The binder covers a patch of 6,7-dimethyl-8-ribityllumazine synthase where helices, loops and a bit of strand meet, mixing acidic side chains with nonpolar ones.

Target sequence: MEIGQYQPNLDGDGLRIGIVQSRFNEPVCNGLADACIEELERLGVTGEDVLLVTVPGALEIPLALQKLAESGQFDALIALGAVIRGETYHFELVSNESGSGISRIALDFGIPVANAVLTTENDEQAVARMTEKGRDAARTAVEMANLAVALEQLDGDEDDEGEGEDDEEERA

Starting minibinder, 66 residues: MNVVTFRQALERVAARLGISVEEALRLARAGSPRVIRLLIEVQGINPNNERAMRRLRRAIRYHVLR

Predicted structure:
């Protein structure tokens, strides 16, 4: 059986990205951010279109994401953080509440949010994973931003199709 | 980066029209060309920039007033 398949689009050109980085466990969070920003650049996102804000810890990420989403200035958001069982007093609470909050923001505002809050047993695991997790976050944000655009064409009606042509970007 | 947030834009449009922020949002959601044009203007959006216009439409649809 042959099916219709959308091909993932990793072209970041013209996308505006907001990043919330937790400061808890700074070496891991900085590693996540460095890898994420480097990958965004490789995907074609320019630095002028990226805003990075930092918060004390993972529990503060959802509120910052809410404010970024409310601004209306971004095509996708990224959450970067580390929750380490051996260093986090209430590991399950912080992990579940931050993840829950991040998901809520994405759905409430109709905006993709890539969740790169590492949850590991110890620092060594987090350091081992931070670079690829940061890269994956960038790729996820860009791919989902482009997917959201593509899926809006399915929601469009005949009027949106006409208006979409009139709204075609990069005419000027 | 554009420093005028959607909420700030709503507030400016509401003040210019002499209406509440709630009414401005309701009119934007109803497709009011006047309100939408003013939102574009106060945010400095290039209306030919499809991505910027899509961001504006998303903000209109999903914004939560408190």
């Amino acid at each position: 059986m042959e099916i219709g398949q959308y091909q993932p689009n990793l072209d970041g050109d013209g996308l505006r990205i907001g990043i919330v980085q937790s400061r808890f466990n700074e070496p891991v969070c900085n590693g996540l951010a460095d890898a994420c920003i480097e990958e965004l650049e490789r995907l074609g996102v320019t630095g002028e279109d990226v805003l990075l804000v930092t918060v004390p810890g993972a529990l503060e990420i959802p509120l910052a994401l809410q404010k970024l989403a409310e601004s209306g200035q971004f095509d996708a958001l990224i959450a970067l953080g580390a929750v380490i069982r051996g260093e986090t007093y209430h590991f399950e609470l912080v992990s579940n509440e931050s993840g829950s909050g991040i998901s809520r923001i994405a759905l409430d505002f109709g905006i993709p949010v890539a969740n790169a809050v590492l949850t590991t047993e110890n620092d060594e695991q987090a350091v081992a994973r931070m670079t690829e997790k940061g890269r994956d976050a960038a790729r996820t944000a860009v791919e989902m931003a482009n997917l959201a655009v593509a899926l809006e064409q399915l929601d469009g009606d005949e009027d949106d199709e006409g208006e979409g042509e009139d709204d075609e970007e990069e005419r000027a | 980066m554009n420093v005028v947030t959607f909420r700030q834009a709503l507030e400016r449009v509401a003040a210019r029209l002499g209406i509440s922020v709630e009414e401005a949002l309701r009119l934007a959601r109803a497709g009011s060309p006047r309100v939408i044009r003013l939102l574009i203007e106060v945010q400095g959006i290039n209306p030919n920039n499809e991505r910027a216009m899509r961001r504006l439409r998303r903000a209109i649809r999903y914004h939560v007033l408190r």

All structures and changes in binding here are predictions, not measurements.

The binder starts with its N-terminal segment beside target Ser71 and Gln73, while its fourth helix presents Arg51, Arg54, Arg55, Arg58 and Tyr62. Mutations are always in the binder, and each variant is compared with the parent sequence, the best design so far.

## Variant 1

Q: What happens when R51H/R55N shortens two arginines in helix 4?

A: The variant underperforms in silico. In the parent, Arg51 hydrogen-bonds to the target's Asp13 backbone and Arg55 forms a salt bridge with target Asp75. The variant cannot be placed reliably, and either loss could be responsible.

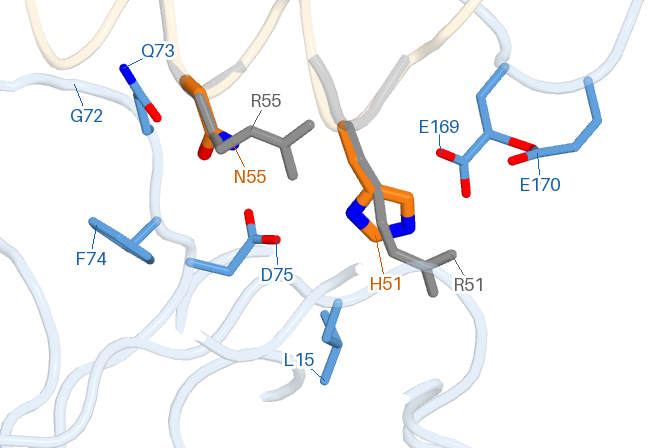
R51H/R55N laid onto the parent's pose near target Leu15 and Asp75, with old side chains gray, new ones orange and target residues blue. In every panel, a dashed line is a polar contact in that particular model; the text counts only contacts that most of the models share.

## Variant 2

Q: How does N2Y/R55Q, in the N-terminal loop and helix 4, fare?

A: Predicted affinity falls, and the binding arrangement is uncertain. Glutamine lacks the charge that pairs Arg55 with target Asp75, although replacing Asn2, which has a backbone hydrogen bond with target Gln73, may also matter.

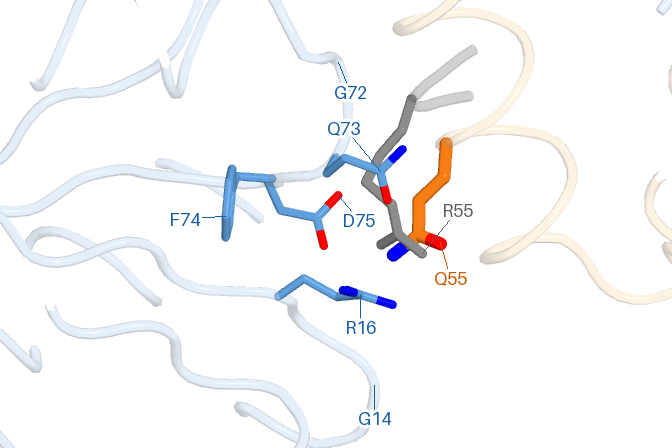
R55Q beside target Arg16, Phe74 and Asp75.

## Variant 3

Q: What does V3I/V64K do at the binder's two ends?

A: It comes out ahead in the prediction and becomes the parent sequence. Both valines only grazed the target. In a shifted pose, Ile3 rests against target Gln73 and Phe74, while Lys64 lies against target Phe109 and hydrogen-bonds to the Asp108 backbone. Longer reach at either end could explain the gain.

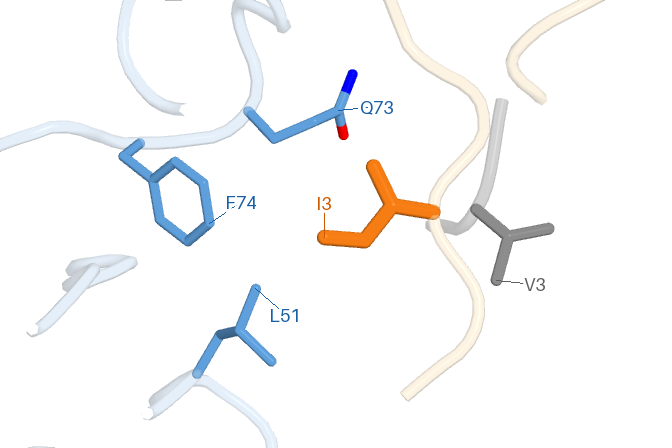
V3I beside target Gln73 and Phe74.

## Variant 4

Q: Where does I3R/R51K land?

A: It scores below the parent. Arg3 brings positive charge close to target Arg16, a likely repulsion. Lys51 keeps the bond to the target's Asp13 backbone but lacks the one Arg51 now makes to Asn146.

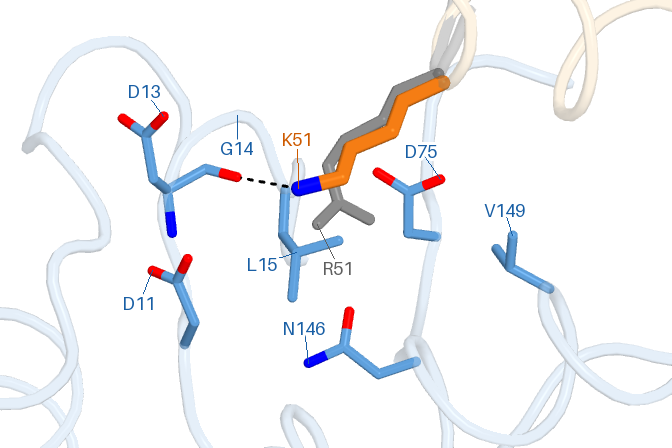
R51K near target Asp13 and Asn146.

## Variant 5

Q: What comes of the neutral, polar side chains in V4S/R51Q?

A: Predicted affinity falls sharply, with no dependable pose. Glutamine may be a poor substitute for Arg51 against the target's Asp13 to Leu15 loop. Ser4 might also disturb the backbone hydrogen bond between Val4 and target Gln73.

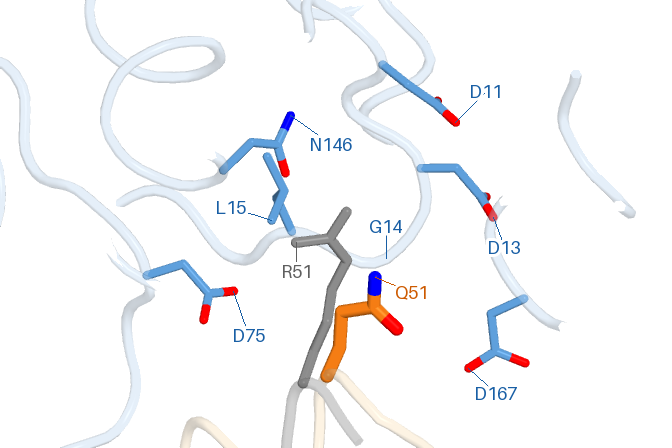
R51Q near target Asp13, Gly14 and Leu15.

## Variant 6

Q: How does helix 4 respond to R51K/R54L?

A: The prediction is about level, so the parent stays. Leu54 gives up a salt bridge to target Glu152 but adds contact with Ala148, and binder Arg57 takes over the bridge. That gain may offset the hydrogen bonds lost from position 51 to target Asn146 and from Lys64 to target Asp108.

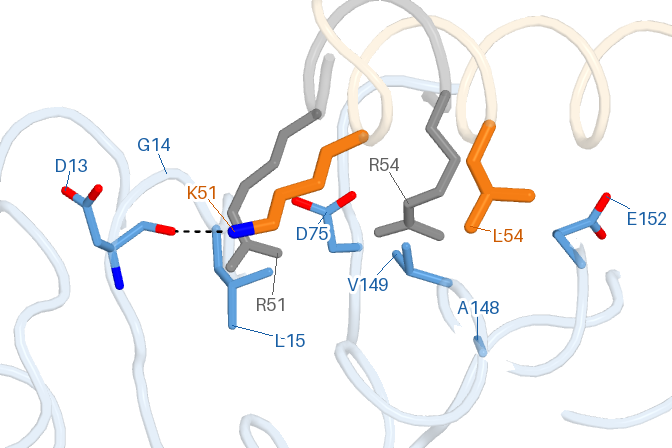
R51K/R54L with target Asp13, Ala148 and Glu152.

## Variant 7

Q: What if R51H/R55K puts histidine and lysine in place of arginines?

A: The variant ranks far worse, and its placement is unresolved. Lysine preserves the charge facing target Asp75, but neither replacement has arginine's flat guanidinium group, which can donate hydrogen bonds in several directions.

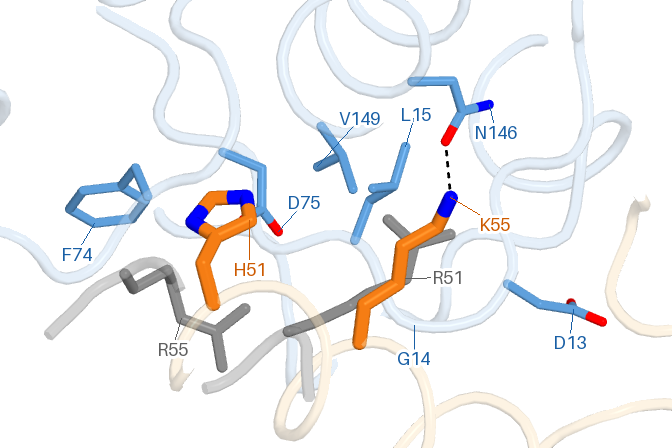
R51H/R55K near target Asp13, Asp75 and Asn146.

## Variant 8

Q: What is the effect of R7K/R54F, in helices 1 and 4?

A: Predicted affinity rises greatly, making this the new parent sequence. Phe54 lies against target Ala148, Val149 and Glu152. As the pose adjusts, binder Arg57 inherits the Glu152 salt bridge and Arg58 gains a hydrogen bond to the target's Asp75 backbone.

Position 7 has no lasting contact before or after, so the likelier cause is the phenyl ring covering a largely nonpolar spot while a neighbor handles the charge.

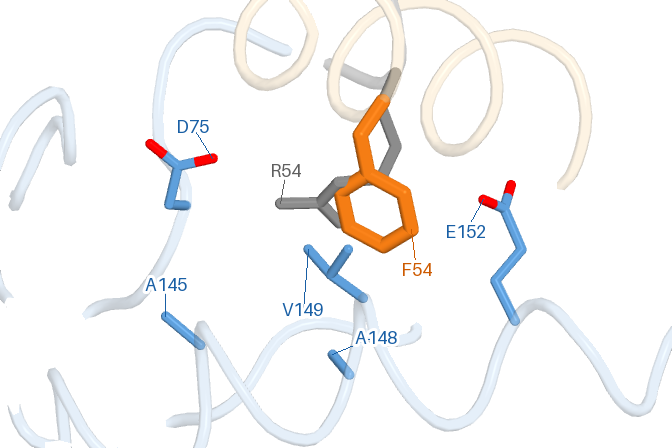
R54F against target Ala148, Val149 and Glu152.

## Variant 9

Q: How does Q43N/R51E, in helices 3 and 4, compare?

A: It scores far below the parent and yields no trustworthy pose. Gln43 only brushed target Gln73, whereas Arg51 bonded to target Asn146 and the Asp11 and Asp13 backbones. Glutamate cannot donate those hydrogen bonds, and the acidic loop probably repels it.

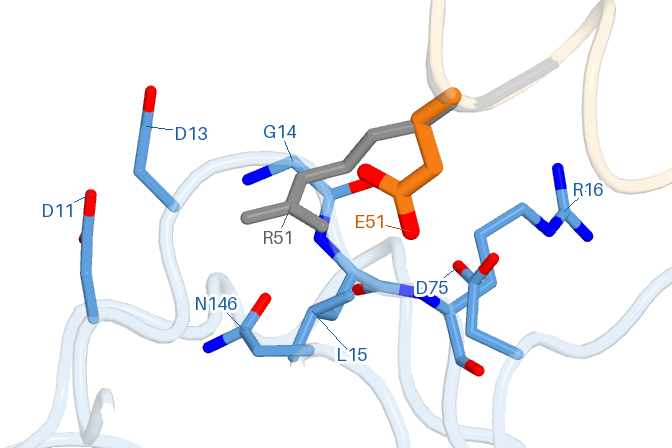
R51E laid onto the parent's pose near target Asp11, Asp13 and Asn146.

## Variant 10

Q: What does Y62N/R66T do near the C-terminus?

A: It underperforms badly in silico. Tyr62 covered target Phe109 and Gly110, while the smaller Asn62 loses Gly110 and adds a hydrogen bond to the Phe109 backbone. Position 66 has no persistent contact either way, suggesting that the new bond cannot replace the ring.

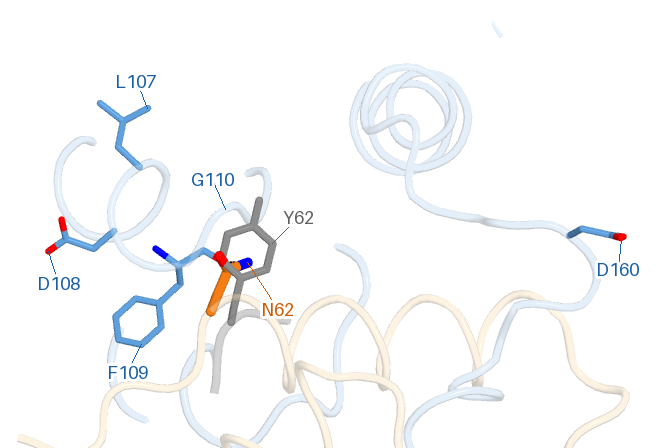
Y62N beside target Phe109 and Gly110.

## Variant 11

Q: What about the chemically similar replacements in R51K/F54Y?

A: They come out far behind in the prediction. Lys51 loses the bonds to target Asp11 and Asn146, and binder Arg58 lets go of the target's Asp75 and Gly110 backbones. Tyr54 touches the same residues as phenylalanine, so the contacts do not reveal whether its hydroxyl adds a cost.

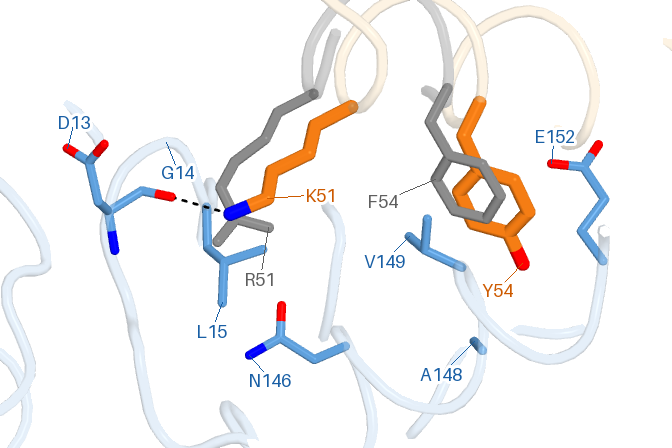
R51K/F54Y with target Asp13, Asn146 and Val149.

## Variant 12

Q: How does R61E/Y62V play out at the end of helix 4?

A: Predicted affinity drops steeply. Reversing the charge at 61 removes a salt bridge to target Asp155, and Val62 reaches target Phe109 but not Gly110. The binder also shifts, and Lys64 loses its target Asp108 bond and Phe109 contact, so the damage may be shared.

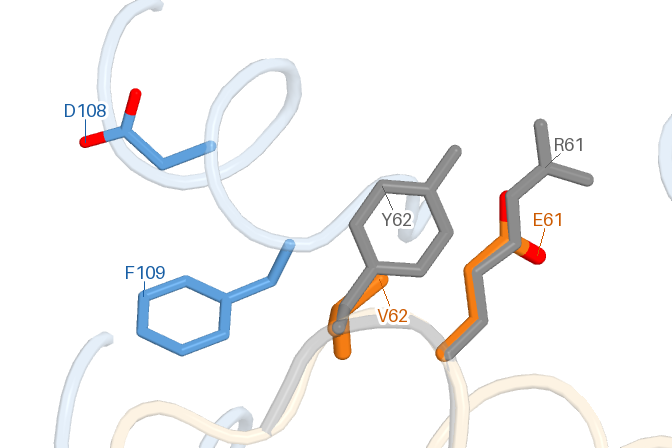
R61E/Y62V with target Asp108 and Phe109, the old binder laid onto the new pose.

## Variant 13

Q: What follows from R29L/R55K, in helices 2 and 4?

A: The design ranks much worse. Arg29 hardly met target Glu158. Lys55 retains the salt bridge to target Asp75 and bonds to the Gln73 backbone, but no longer nestles against Arg16 and Gln73. Binder Arg58 also loses its Asp75 backbone bond. Arginine's shape may matter at 55, beyond its charge.

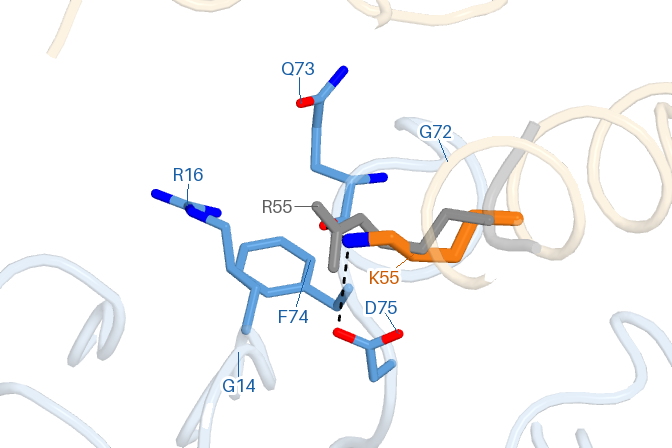
R55K among target Arg16, Gln73 and Asp75.

## Variant 14

Q: A30Y/F54L adds a ring to helix 2 and removes one from helix 4. What results?

A: It scores far below the parent. Tyr30 picks up target Arg171, and Leu54 meets the same residues as Phe54. However, binder Arg51 slips off target Gly14 and Arg58 loses the target's Asp75 backbone. Either mutation could drive this shift.

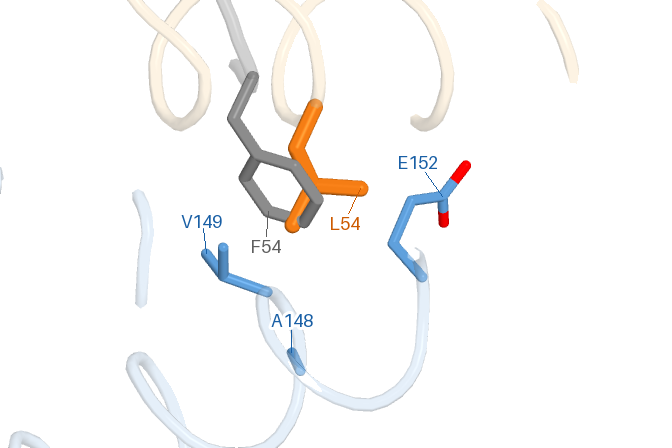
F54L against target Ala148, Val149 and Glu152.

## Variant 15

Q: What does exchanging arginine and lysine through R51K/K64R do?

A: The variant comes out behind in the prediction. Lys51 again misses target Asp11 and Asn146. Arg64 merely skims target Asp108, without Lys64's backbone bond there or its contact with Phe109. Net charge is unchanged, which points to geometry.

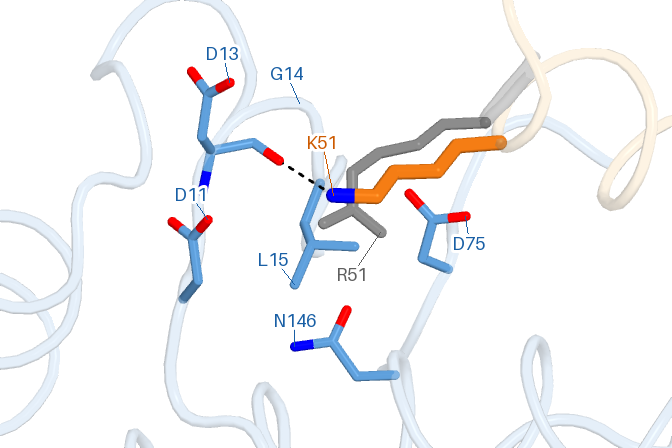
R51K near target Asp11, Asp13 and Asn146.

## Variant 16

Q: Where does R29L/R61K rank?

A: About even with the parent, which is retained. Lys61 preserves the salt bridge to target Asp155, so either positive residue seems to serve. Leu29 makes no stable contact, and its apparent harmlessness here points to R55K as the problem in variant 13.

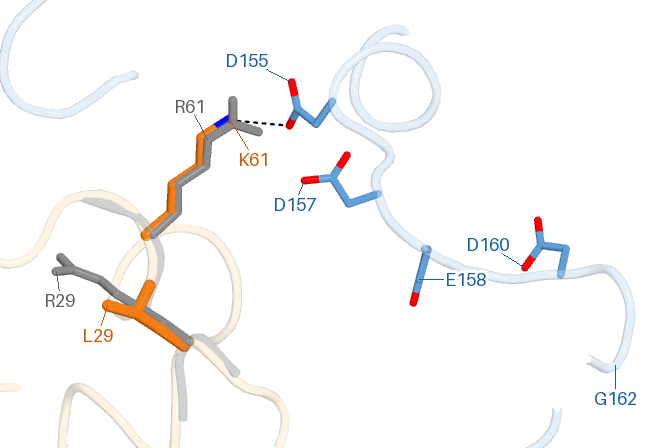
R29L/R61K with target Asp155 and Glu158.

## Variant 17

Q: What happens when Q43S/Y62F trims side chains in helices 3 and 4?

A: Predicted affinity is essentially unchanged, and neither mutation is kept. Ser43 loses only a glancing contact with target Gln73. Phe62 covers target Phe109 and Gly110 as tyrosine does, suggesting that the hydroxyl is dispensable.

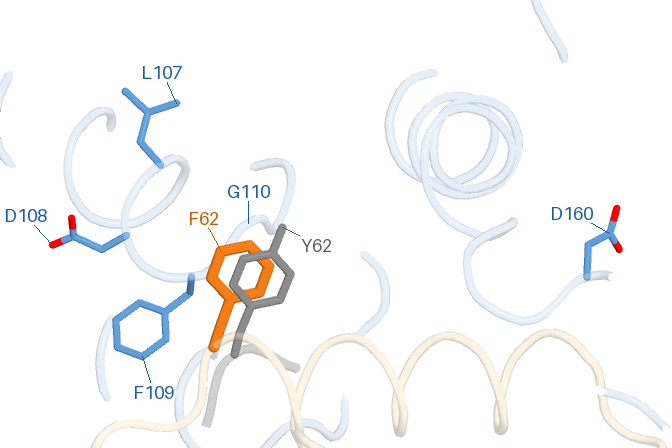
Y62F beside target Phe109 and Gly110.

## Variant 18

Q: How does G44D/F54V, in a loop and helix 4, perform?

A: It underperforms in silico. Val54 keeps target Val149 but loses Ala148 and Glu152, and binder Arg58's bond to the target's Asp75 backbone disappears. Valine is probably too small, though replacing Gly44 could strain its loop without touching the target.

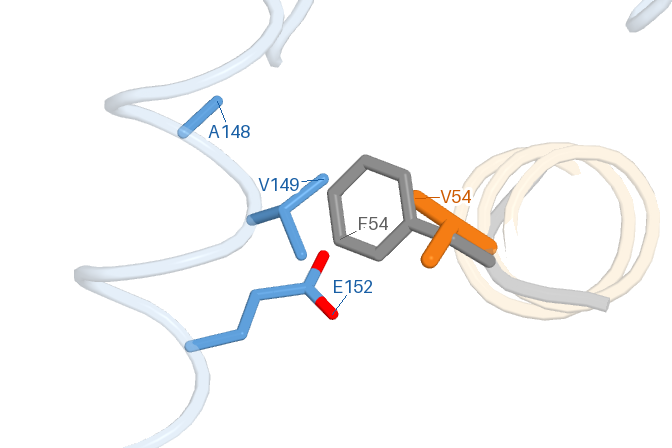
F54V near target Ala148, Val149 and Glu152.

## Variant 19

Q: What does I3V/R61Y do, restoring a valine and adding a ring?

A: It ranks worse. Ile3 has only faint contact with target Arg16 and Gln73 in this parent, and Val3 has none that persists. The likelier cost is Tyr61 giving up the salt bridge to target Asp155, alongside binder Arg58's lost bond to target Asp75.

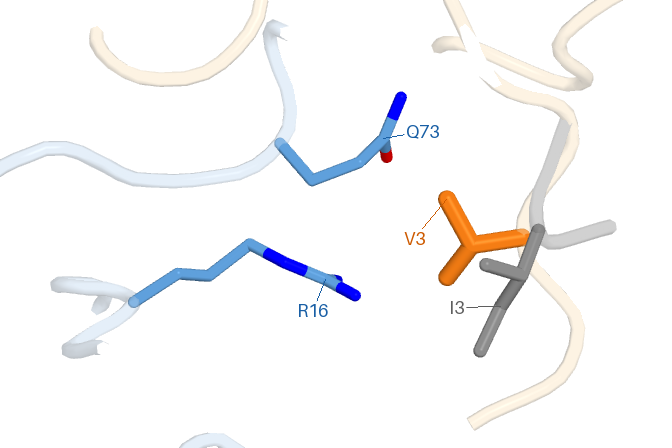
I3V near target Arg16 and Gln73.

## What this target wants

The best design is variant 8, which carries V3I/R7K/R54F/V64K. It ranks far better than the start and has a confidently predicted interface.

Final sequence: MNIVTFKQALERVAARLGISVEEALRLARAGSPRVIRLLIEVQGINPNNERAMFRLRRAIRYHKLR

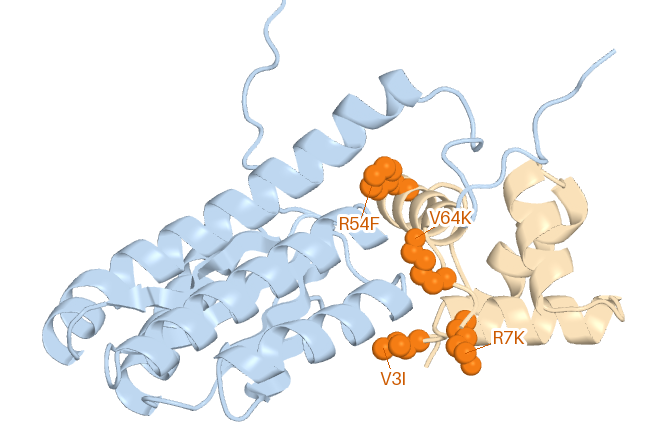
The final complex, with the target pale blue, the binder pale orange and the side chains of V3I/R7K/R54F/V64K as orange spheres.

Because mutations come in pairs, individual preferences are inferences. The predictions favor an interface carried by helix 4, with arginine at 51 for the target's Asp11 to Leu15 loop and Asn146, and arginine at 55 for target Asp75. At 54 they favor phenylalanine over target Ala148 and Val149, with Arg57 pairing with target Glu152. Binder Arg58, never mutated, bonds to the target backbone at Phe74, Asp75 and Gly110, and many lower-ranked variants lose part of that network.

Toward the binder's ends, the predictions favor a positive residue at 61 for target Asp155, an aromatic ring at 62 over target Phe109 and Gly110, and lysine at 64 beside target Asp108. Binder residues 4 to 6 hold target Ser71 and Gln73, largely through backbone hydrogen bonds.

The changes to avoid, by these predictions, are neutral or acidic residues at 51 and 61, replacing Arg55, small side chains at 54 or 62, and positive charge at 3 near target Arg16. Lysine appears to stand in for arginine at 61, but at 51 it does no better than break even, and only alongside R54L.